# Design review: a minibinder for a Neisseria Arm DNA-binding domain-containing protein

Target sequence: MKLNERQIKNAIPSEKPFKLNDGKGLYLYINRNGGKLWRFDFSYNGKRKTLSIGKYPTVSLVEARQAAENARCLLVSPPYFYTTICI

Starting binder: DIEKVVFRFDEDFKGLRLSGKYKPLVEELVDFIKNNKSKKIKILGILMLRAKNNFIIDVEIVYEDGRRKELLAMSKAKGEKKALEIIKDALENQ

Folding the sequences together gives this model.
């Protein structure tokens, strides 16, 4: 379930974009051009939201996991921030 | 403490909602969107939030066909430019 560096480096783009899950809403999105983008999916008030974390390898696996944890604490747990994002 | 700033672009906003420190960031994003002619998108609104050593930017856009999309990025509190670059990358790598 959890990713390692070998899986990330060896991921080959395909005709359709796909994702490699790391767990707890974090995944690596691989587009058709070979771009590798960290994303964190979460739900708020019945709406699905996606946080863009940044590109691999600029954002490392360790950094992406830390970013997802920070987002989980700020966006999913405390209600303060998220109620102000929905316009 | 929490700092929140909201901009709405589908109304006649004069830009006085900018705190000064965020004005260059918003202008950079607007310029980026304007130069991206192939997508023909407009910004509907930008929400910026600073809390607990984090900076969050939430951009709502609309495509020419009326489809709306939300682009959400987070950085450390002093990494606003990084958060903006993440938004730009998300726009280009959809």
């Amino acid at each position: 379930m959890k990713l390692n560096e070998r899986q990330i480096k060896n991921a080959i783009p395909s005709e359709k974009p796909f994702k490699l899950n790391d767990g707890k809403g974090l995944y690596l999105y691989i587009n058709r051009n070979g771009g590798k983008l960290w994303r964190f999916d979460f739900s708020y008030n019945g709406k699905r939201k996606t946080l863009s974390i940044g590109k691999y390898p600029t954002v490392s696996l360790v950094e992406a996991r830390q970013a997802a944890e920070n987002a989980r604490c700020l966006l999913v747990s405390p209600p303060y921030f998220y109620t102000t994002i929905c316009i | 403490d929490i700092e929140k700033v909201v901009f709405r672009f589908d109304e006649d906003f004069k830009g006085l909602r900018l705190s000064g420190k965020y004005k260059p960031l918003v202008e950079e994003l607007v310029d980026f969107i304007k130069n991206n002619k192939s997508k023909k998108i407009k910004i509907l609104g930008i929400l910026m939030l600073r809390a607990k050593n984090n900076f969050i930017i939430d951009v709502e856009i609309v495509y020419e066909d009326g489809r709306r999309k939300e682009l959400l990025a987070m950085s450390k509190a002093k990494g606003e430019k990084k958060a903006l670059e993440i938004i730009k990358d998300a726009l280009e790598n959809q």

All structures and binding outcomes described here were computed predictions, not measurements.

## Round 1

Binding was examined for a variant with leucine 47 to isoleucine, alanine 73 to glycine, methionine 74 to phenylalanine and asparagine 93 to threonine, and the predicted result was a large loss against the starting design, the first incumbent. No reliable pose emerged. The binder's Leu47 had rested on target Ile85, Met74 on target Asn70, Ala71 and Leu74, and Asn93 had hydrogen-bonded to target Asn31. No single swap could be blamed.

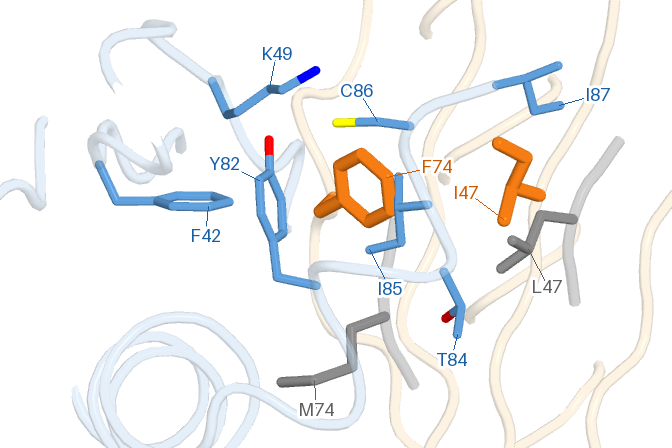
Methionine 74 to phenylalanine and leucine 47 to isoleucine, overlaid on the earlier pose near target Phe42 and Ile85, with old side chains gray, new ones orange and target residues blue. The close-ups each come from a single predicted structure, whose polar contacts are dashed; the text counts only contacts that most of the models share.

## Round 2

With leucine 72 to aspartate and isoleucine 86 to valine, modelled engagement with the target faded sharply, and the pose became uncertain. Leu72, on the binder's fourth strand, had packed against target Phe42 and Leu51 while its backbone hydrogen-bonded to target Ser52. Burying a charge there was plausibly costly, though the swap at 86 also trimmed a side chain lying against target Ser52, Ile53 and Gly54.

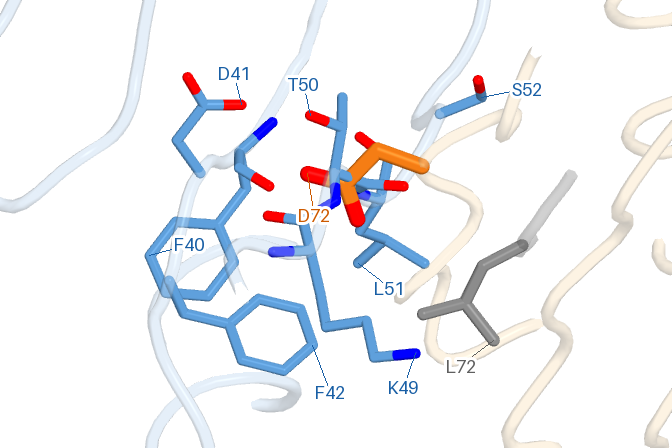
Leucine 72 to aspartate, overlaid on the earlier pose beside target Phe42, Leu51 and Ser52.

## Round 3

On the matter of asparagine 54 to leucine, predicted binding suffered. Both residues, on the binder's third strand, touched target Leu74, so the contacts did not explain the loss.

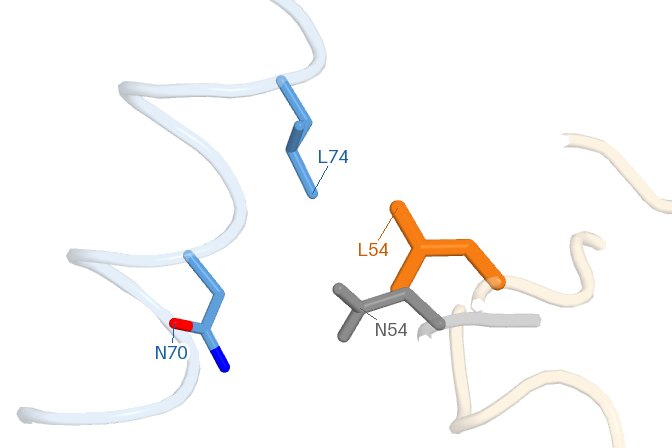
Asparagine 54 to leucine beside target Asn70 and Leu74.

## Round 4

For lysine 4 to arginine, asparagine 54 to aspartate, glutamate 70 to tyrosine and leucine 72 to isoleucine together, the predicted result was a heavy loss. The binder could not be placed with confidence. Possible causes included removing Glu70's salt bridge to target Lys49 and fitting a beta-branched residue against target Phe42 and Leu51.

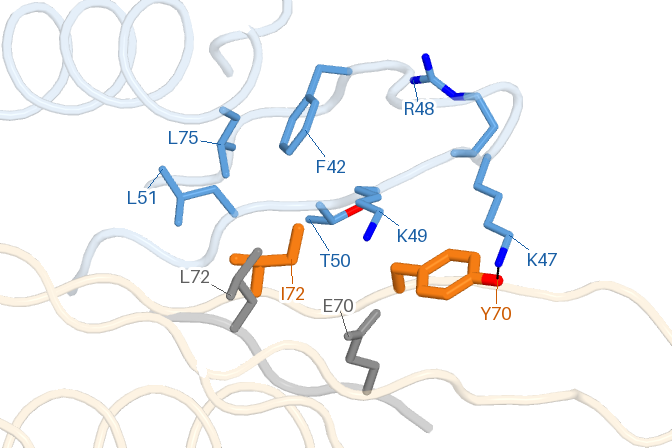
Leucine 72 to isoleucine and glutamate 70 to tyrosine near target Phe42, Lys49 and Leu51.

## Round 5

After isoleucine 2 to valine, asparagine 54 to tyrosine, glutamate 70 to leucine and aspartate 89 to isoleucine, computed engagement fell steeply. No dependable pose remained. The binder's Glu70 and Asp89 had formed salt bridges with target Lys49 and Lys55, which hydrophobic replacements could not supply, although their effect was not separated from the other swaps.

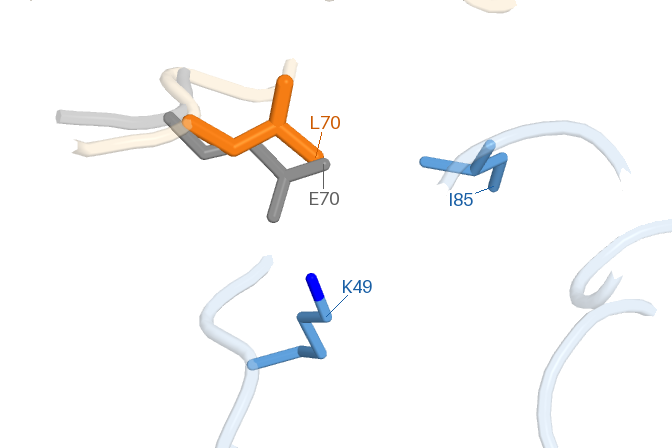
Glutamate 70 to leucine, overlaid on the earlier pose near target Lys49 and Ile85.

## Round 6

With aspartate 89 to lysine, predicted binding suffered badly and the pose was unresolved. This lone swap on the binder's second helix replaced the acidic partner of target Lys55 with a like charge, suggesting that an attraction had become a repulsion.

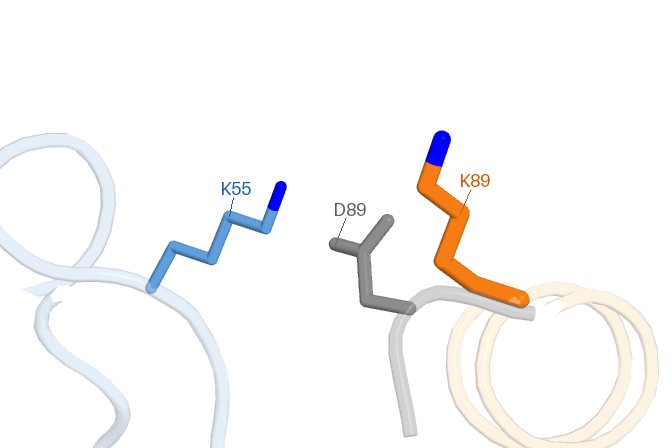
Aspartate 89 to lysine beside target Lys55.

## Round 7

Binding was examined for aspartate 58 to tyrosine, leucine 72 to valine, alanine 90 to histidine and asparagine 93 to methionine, and a large loss was predicted, with no trustworthy pose. Valine offered less reach toward target Phe42 and Leu51, and methionine lacked the amide of the binder's Asn93, which had hydrogen-bonded to target Asn31. Any of the swaps might have contributed.

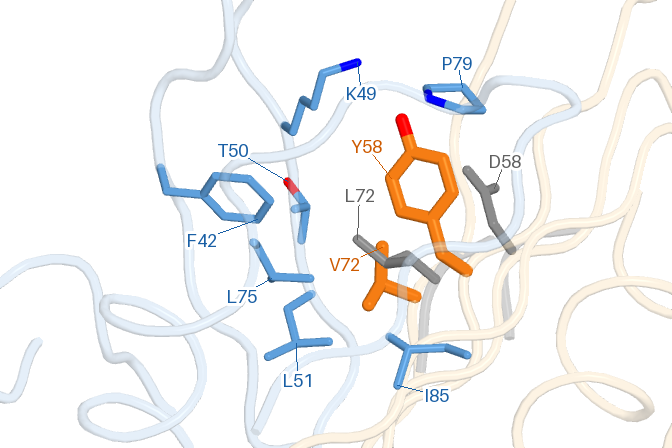
Leucine 72 to valine and aspartate 58 to tyrosine near target Phe42, Leu51 and Ile85.

## Round 8

The alanine 51 to isoleucine variant's predicted engagement intensified, and it became the incumbent. Ala51, on the binder's second strand, had touched target Phe81, whereas isoleucine settled against target Leu74, Pro79 and Tyr80. The larger side chain probably filled this hydrophobic patch better. The binder's Lys4 also reached target Ile87, and its Asn54 gained a hydrogen bond to target Asn70.

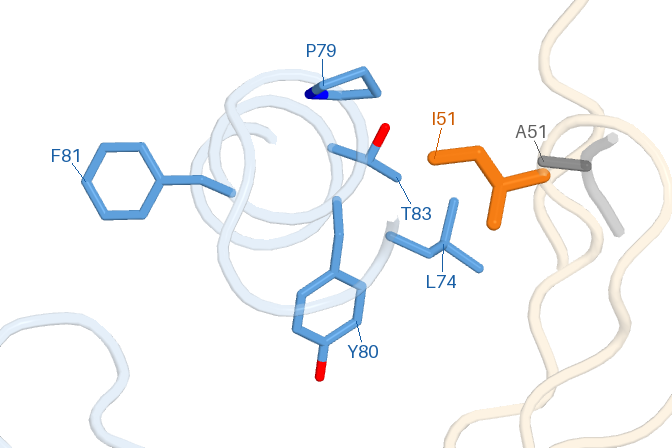
Alanine 51 to isoleucine among target Leu74, Pro79, Tyr80 and Phe81.

## Round 9

As for alanine 73 to glutamine with alanine 90 to serine, modelled binding dropped severely, leaving the pose in doubt. Both binder alanines had only grazed target Ser52, and Ala73 also target Leu51. Such light contacts did not account for the loss.

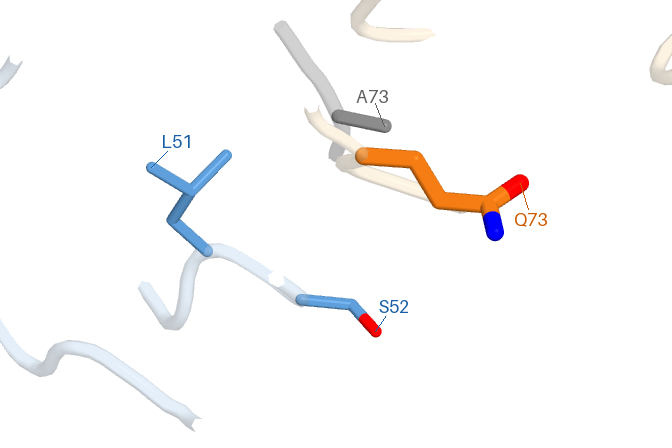
Alanine 73 to glutamine near target Leu51 and Ser52.

## Round 10

For leucine 47 to phenylalanine, the predicted result was a loss relative to the incumbent. Leu47, on the binder's second strand, had by then only brushed target Thr84 and Ile87, and the ring found no lasting contact. The binder's Met74 gained target Leu51, but its Lys4 lost target Ile87, so the bulk may have disturbed packing at the target's tail.

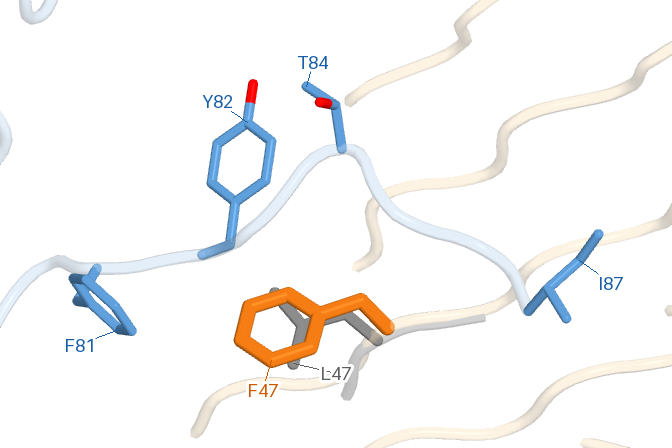
Leucine 47 to phenylalanine near target Phe81, Thr84 and Ile87.

## Round 11

With phenylalanine 7 to isoleucine, arginine 8 to isoleucine, asparagine 54 to tyrosine and isoleucine 86 to threonine, modelled engagement intensified, and all four swaps entered the incumbent. The binder's Ile7 newly touched target Cys86, while position 8 stayed off the interface. Tyr54 traded the hydrogen bond to target Asn70 for packing against it, keeping target Leu74. Thr86 retained target Ser52 and Ile53 but not Gly54, and the binder's Lys4 lost target Ile87. Credit could not be divided.

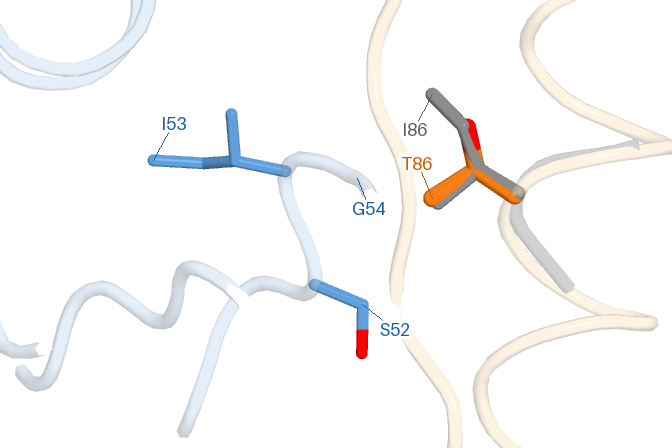
Isoleucine 86 to threonine beside target Ser52, Ile53 and Gly54.

## Round 12

On reverting isoleucine 51 to alanine and tyrosine 54 to asparagine, predicted binding suffered. The binder's Asn54 recovered its hydrogen bond to target Asn70, but Ala51 lost touch with target Leu74 and Pro79. That fitted round 8's case for a larger side chain at 51, without isolating the value of Tyr54.

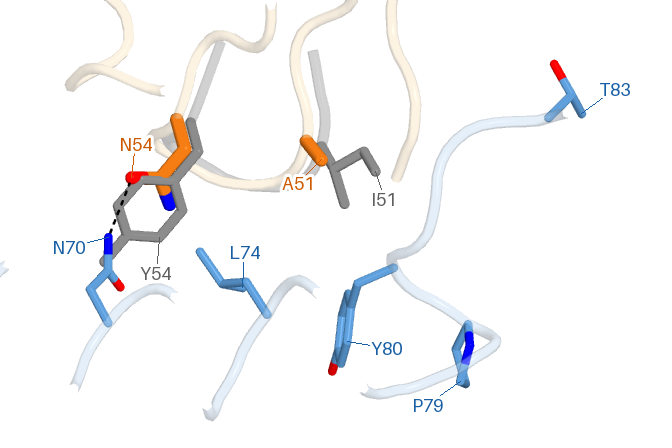
Tyrosine 54 to asparagine and isoleucine 51 to alanine near target Asn70, Leu74 and Pro79.

## Round 13

Binding was examined for lysine 52 to histidine with leucine 72 to alanine, and the prediction was a large loss without a credible pose. Lys52, in a binder loop, had made only slight contact with target Leu74. The likelier cause was the gap that alanine would leave against target Phe42 and Leu51.

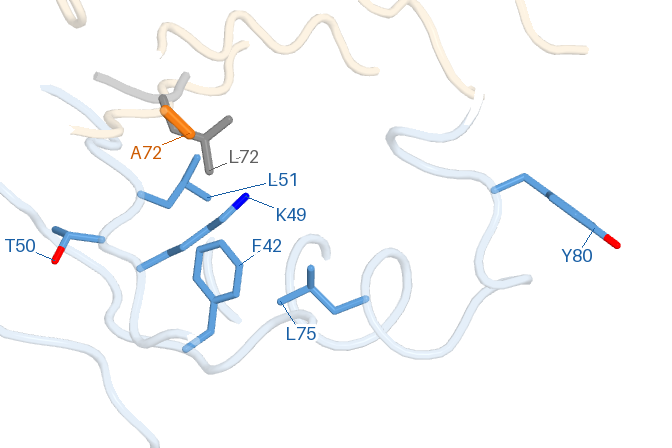
Leucine 72 to alanine near target Phe42 and Leu51.

## Round 14

With isoleucine 2 to alanine and glutamine 94 to tyrosine, computed engagement faded. Yet the binder's last residue went from skimming target Tyr29 to packing against and hydrogen-bonding with target Arg39, and its Asn93 gained a backbone hydrogen bond to target Asn31. These gains left the loss unexplained. Binder position 2 had no stable target contact, but shortening it may have weakened the fold.

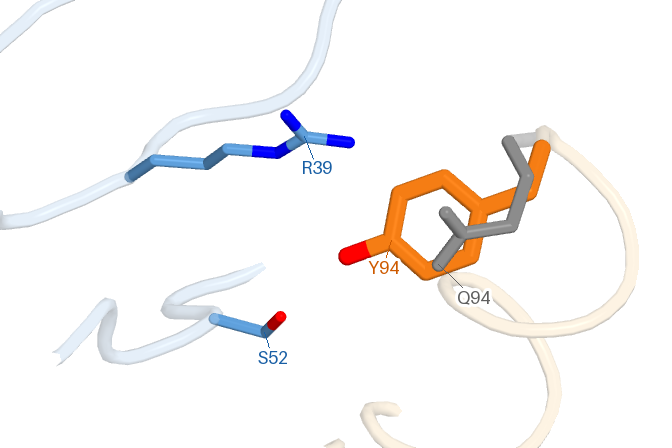
Glutamine 94 to tyrosine near target Arg39 and Ser52.

## Round 15

On the matter of serine 19 to leucine and leucine 72 to methionine, predicted binding improved, and both swaps were carried forward. Met72 kept target Phe42, Leu51 and the backbone hydrogen bond to Ser52, and also reached target Leu75 and Tyr80. The binder's Leu49 gained target Tyr80, and its Lys52 packed against target Leu74 and Pro79. Methionine's long, flexible chain plausibly explained the gain, although loop residue Leu19, away from the target, was never tested separately.

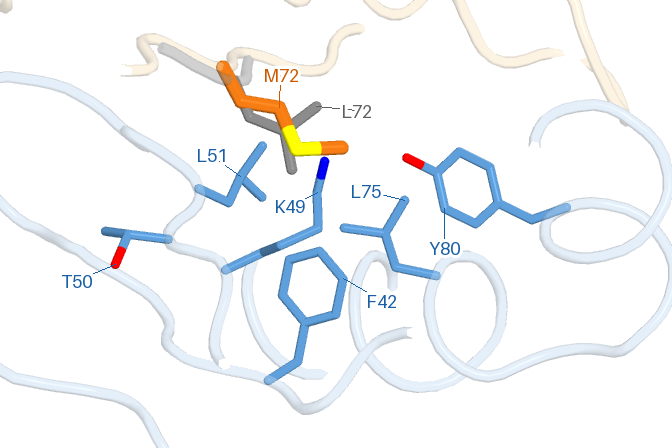
Leucine 72 to methionine among target Phe42, Leu51, Leu75 and Tyr80.

## Round 16

For alanine 73 to methionine, the predicted result was a steep loss, with no settled pose. The binder's Ala73 had sat lightly against target Leu51 and Ser52, next to the backbone hydrogen bond made by Met72. A long side chain may have crowded this junction, as glutamine might have in round 9.

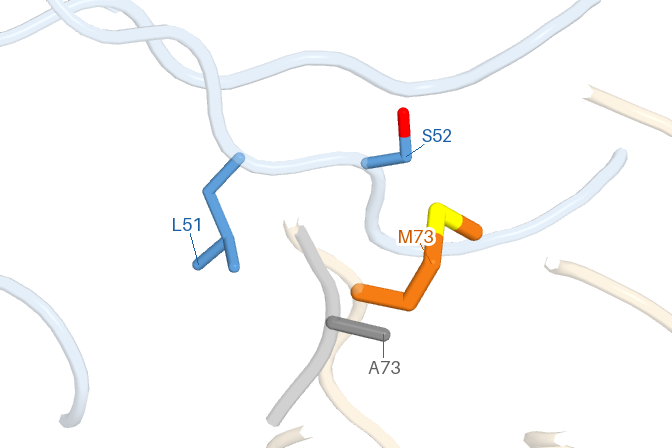
Alanine 73 to methionine near target Leu51 and Ser52.

## Round 17

The isoleucine 7 to phenylalanine variant's predicted engagement remained about steady, and the incumbent stayed. Ile7, on the binder's first strand, had come to rest on target Ile87, and phenylalanine gave up that contact. This suggested that position 7 contributed little, and that round 11's gain arose elsewhere.

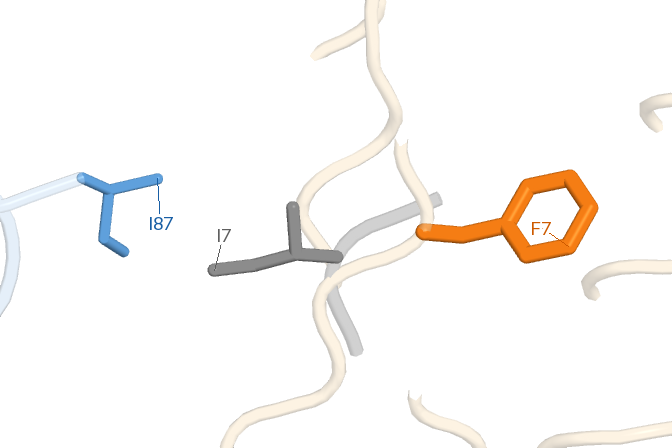
Isoleucine 7 to phenylalanine near target Ile87.

## Round 18

With leucine 49 to methionine and isoleucine 51 to lysine, predicted binding suffered greatly. The pose shifted, binder position 49 lost target Tyr80 and Thr83, and Lys51 kept target Leu74 and Tyr80 but lost Pro79. The binder's Lys52, Ile56 and Met72 also shed contacts, despite a new hydrogen bond from its Tyr54 to target Asn70. A charge in the hydrophobic patch was a plausible cause, though neither swap was tried alone.

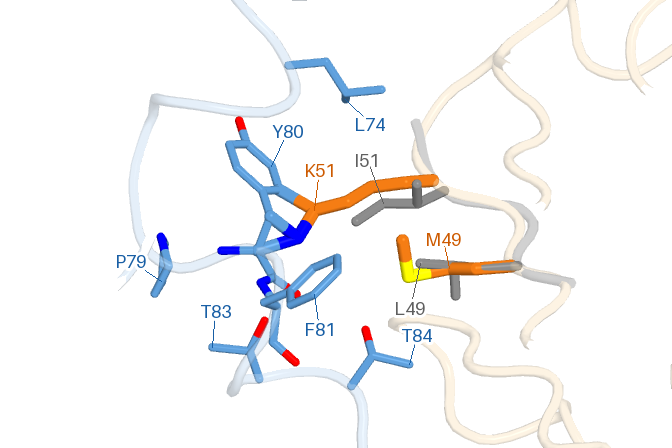
Isoleucine 51 to lysine and leucine 49 to methionine near target Leu74, Pro79, Tyr80 and Thr83.

## The final design and what the predictions favored

The best design came from round 15, with a confidently modelled interface and far better predicted binding than the start. It carried Ile7, Ile8, Leu19, Ile51, Tyr54, Met72 and Thr86.

Final binder: DIEKVVIIFDEDFKGLRLLGKYKPLVEELVDFIKNNKSKKIKILGILMLRIKNYFIIDVEIVYEDGRRKELMAMSKAKGEKKALETIKDALENQ

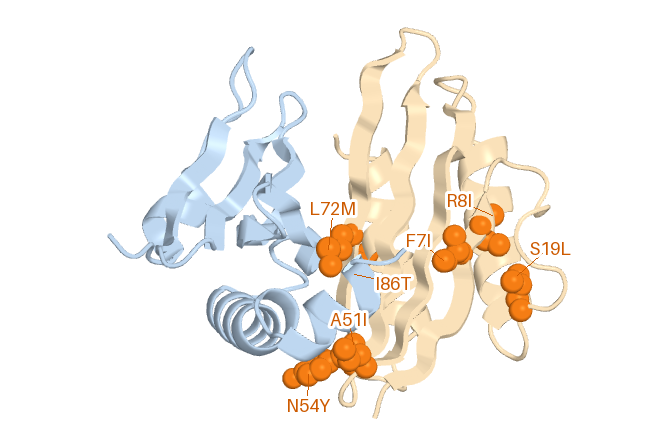
The final complex, with the target pale blue, the binder pale orange and side chains that differ from the start as orange spheres.

The predictions favored hydrophobic coverage of target Phe42, Leu51, Leu74, Leu75, Pro79 and Tyr80. Binder position 72 was central, with its backbone bonded to target Ser52 and a long nonpolar side chain, methionine in the best design. Ile51 had the clearest individual support, and Leu49, Tyr54, Ile56 and Met74 extended the packing.

Around that core, the favored design placed the binder's Asp58 and Glu70 in salt bridges with target Lys49, Asp89 against target Lys55, Thr86 against target Ser52 and Ile53, and Asn93 at target Asn31. Binder position 7 accepted isoleucine or phenylalanine.

Taken singly, lysine at binder position 89, methionine at 73, phenylalanine at 47 and leucine at 54 were disfavored. With less certainty, because other swaps accompanied them, the predictions also argued against short, beta-branched or charged residues at 72, lysine at 51 and removing the acid at 70.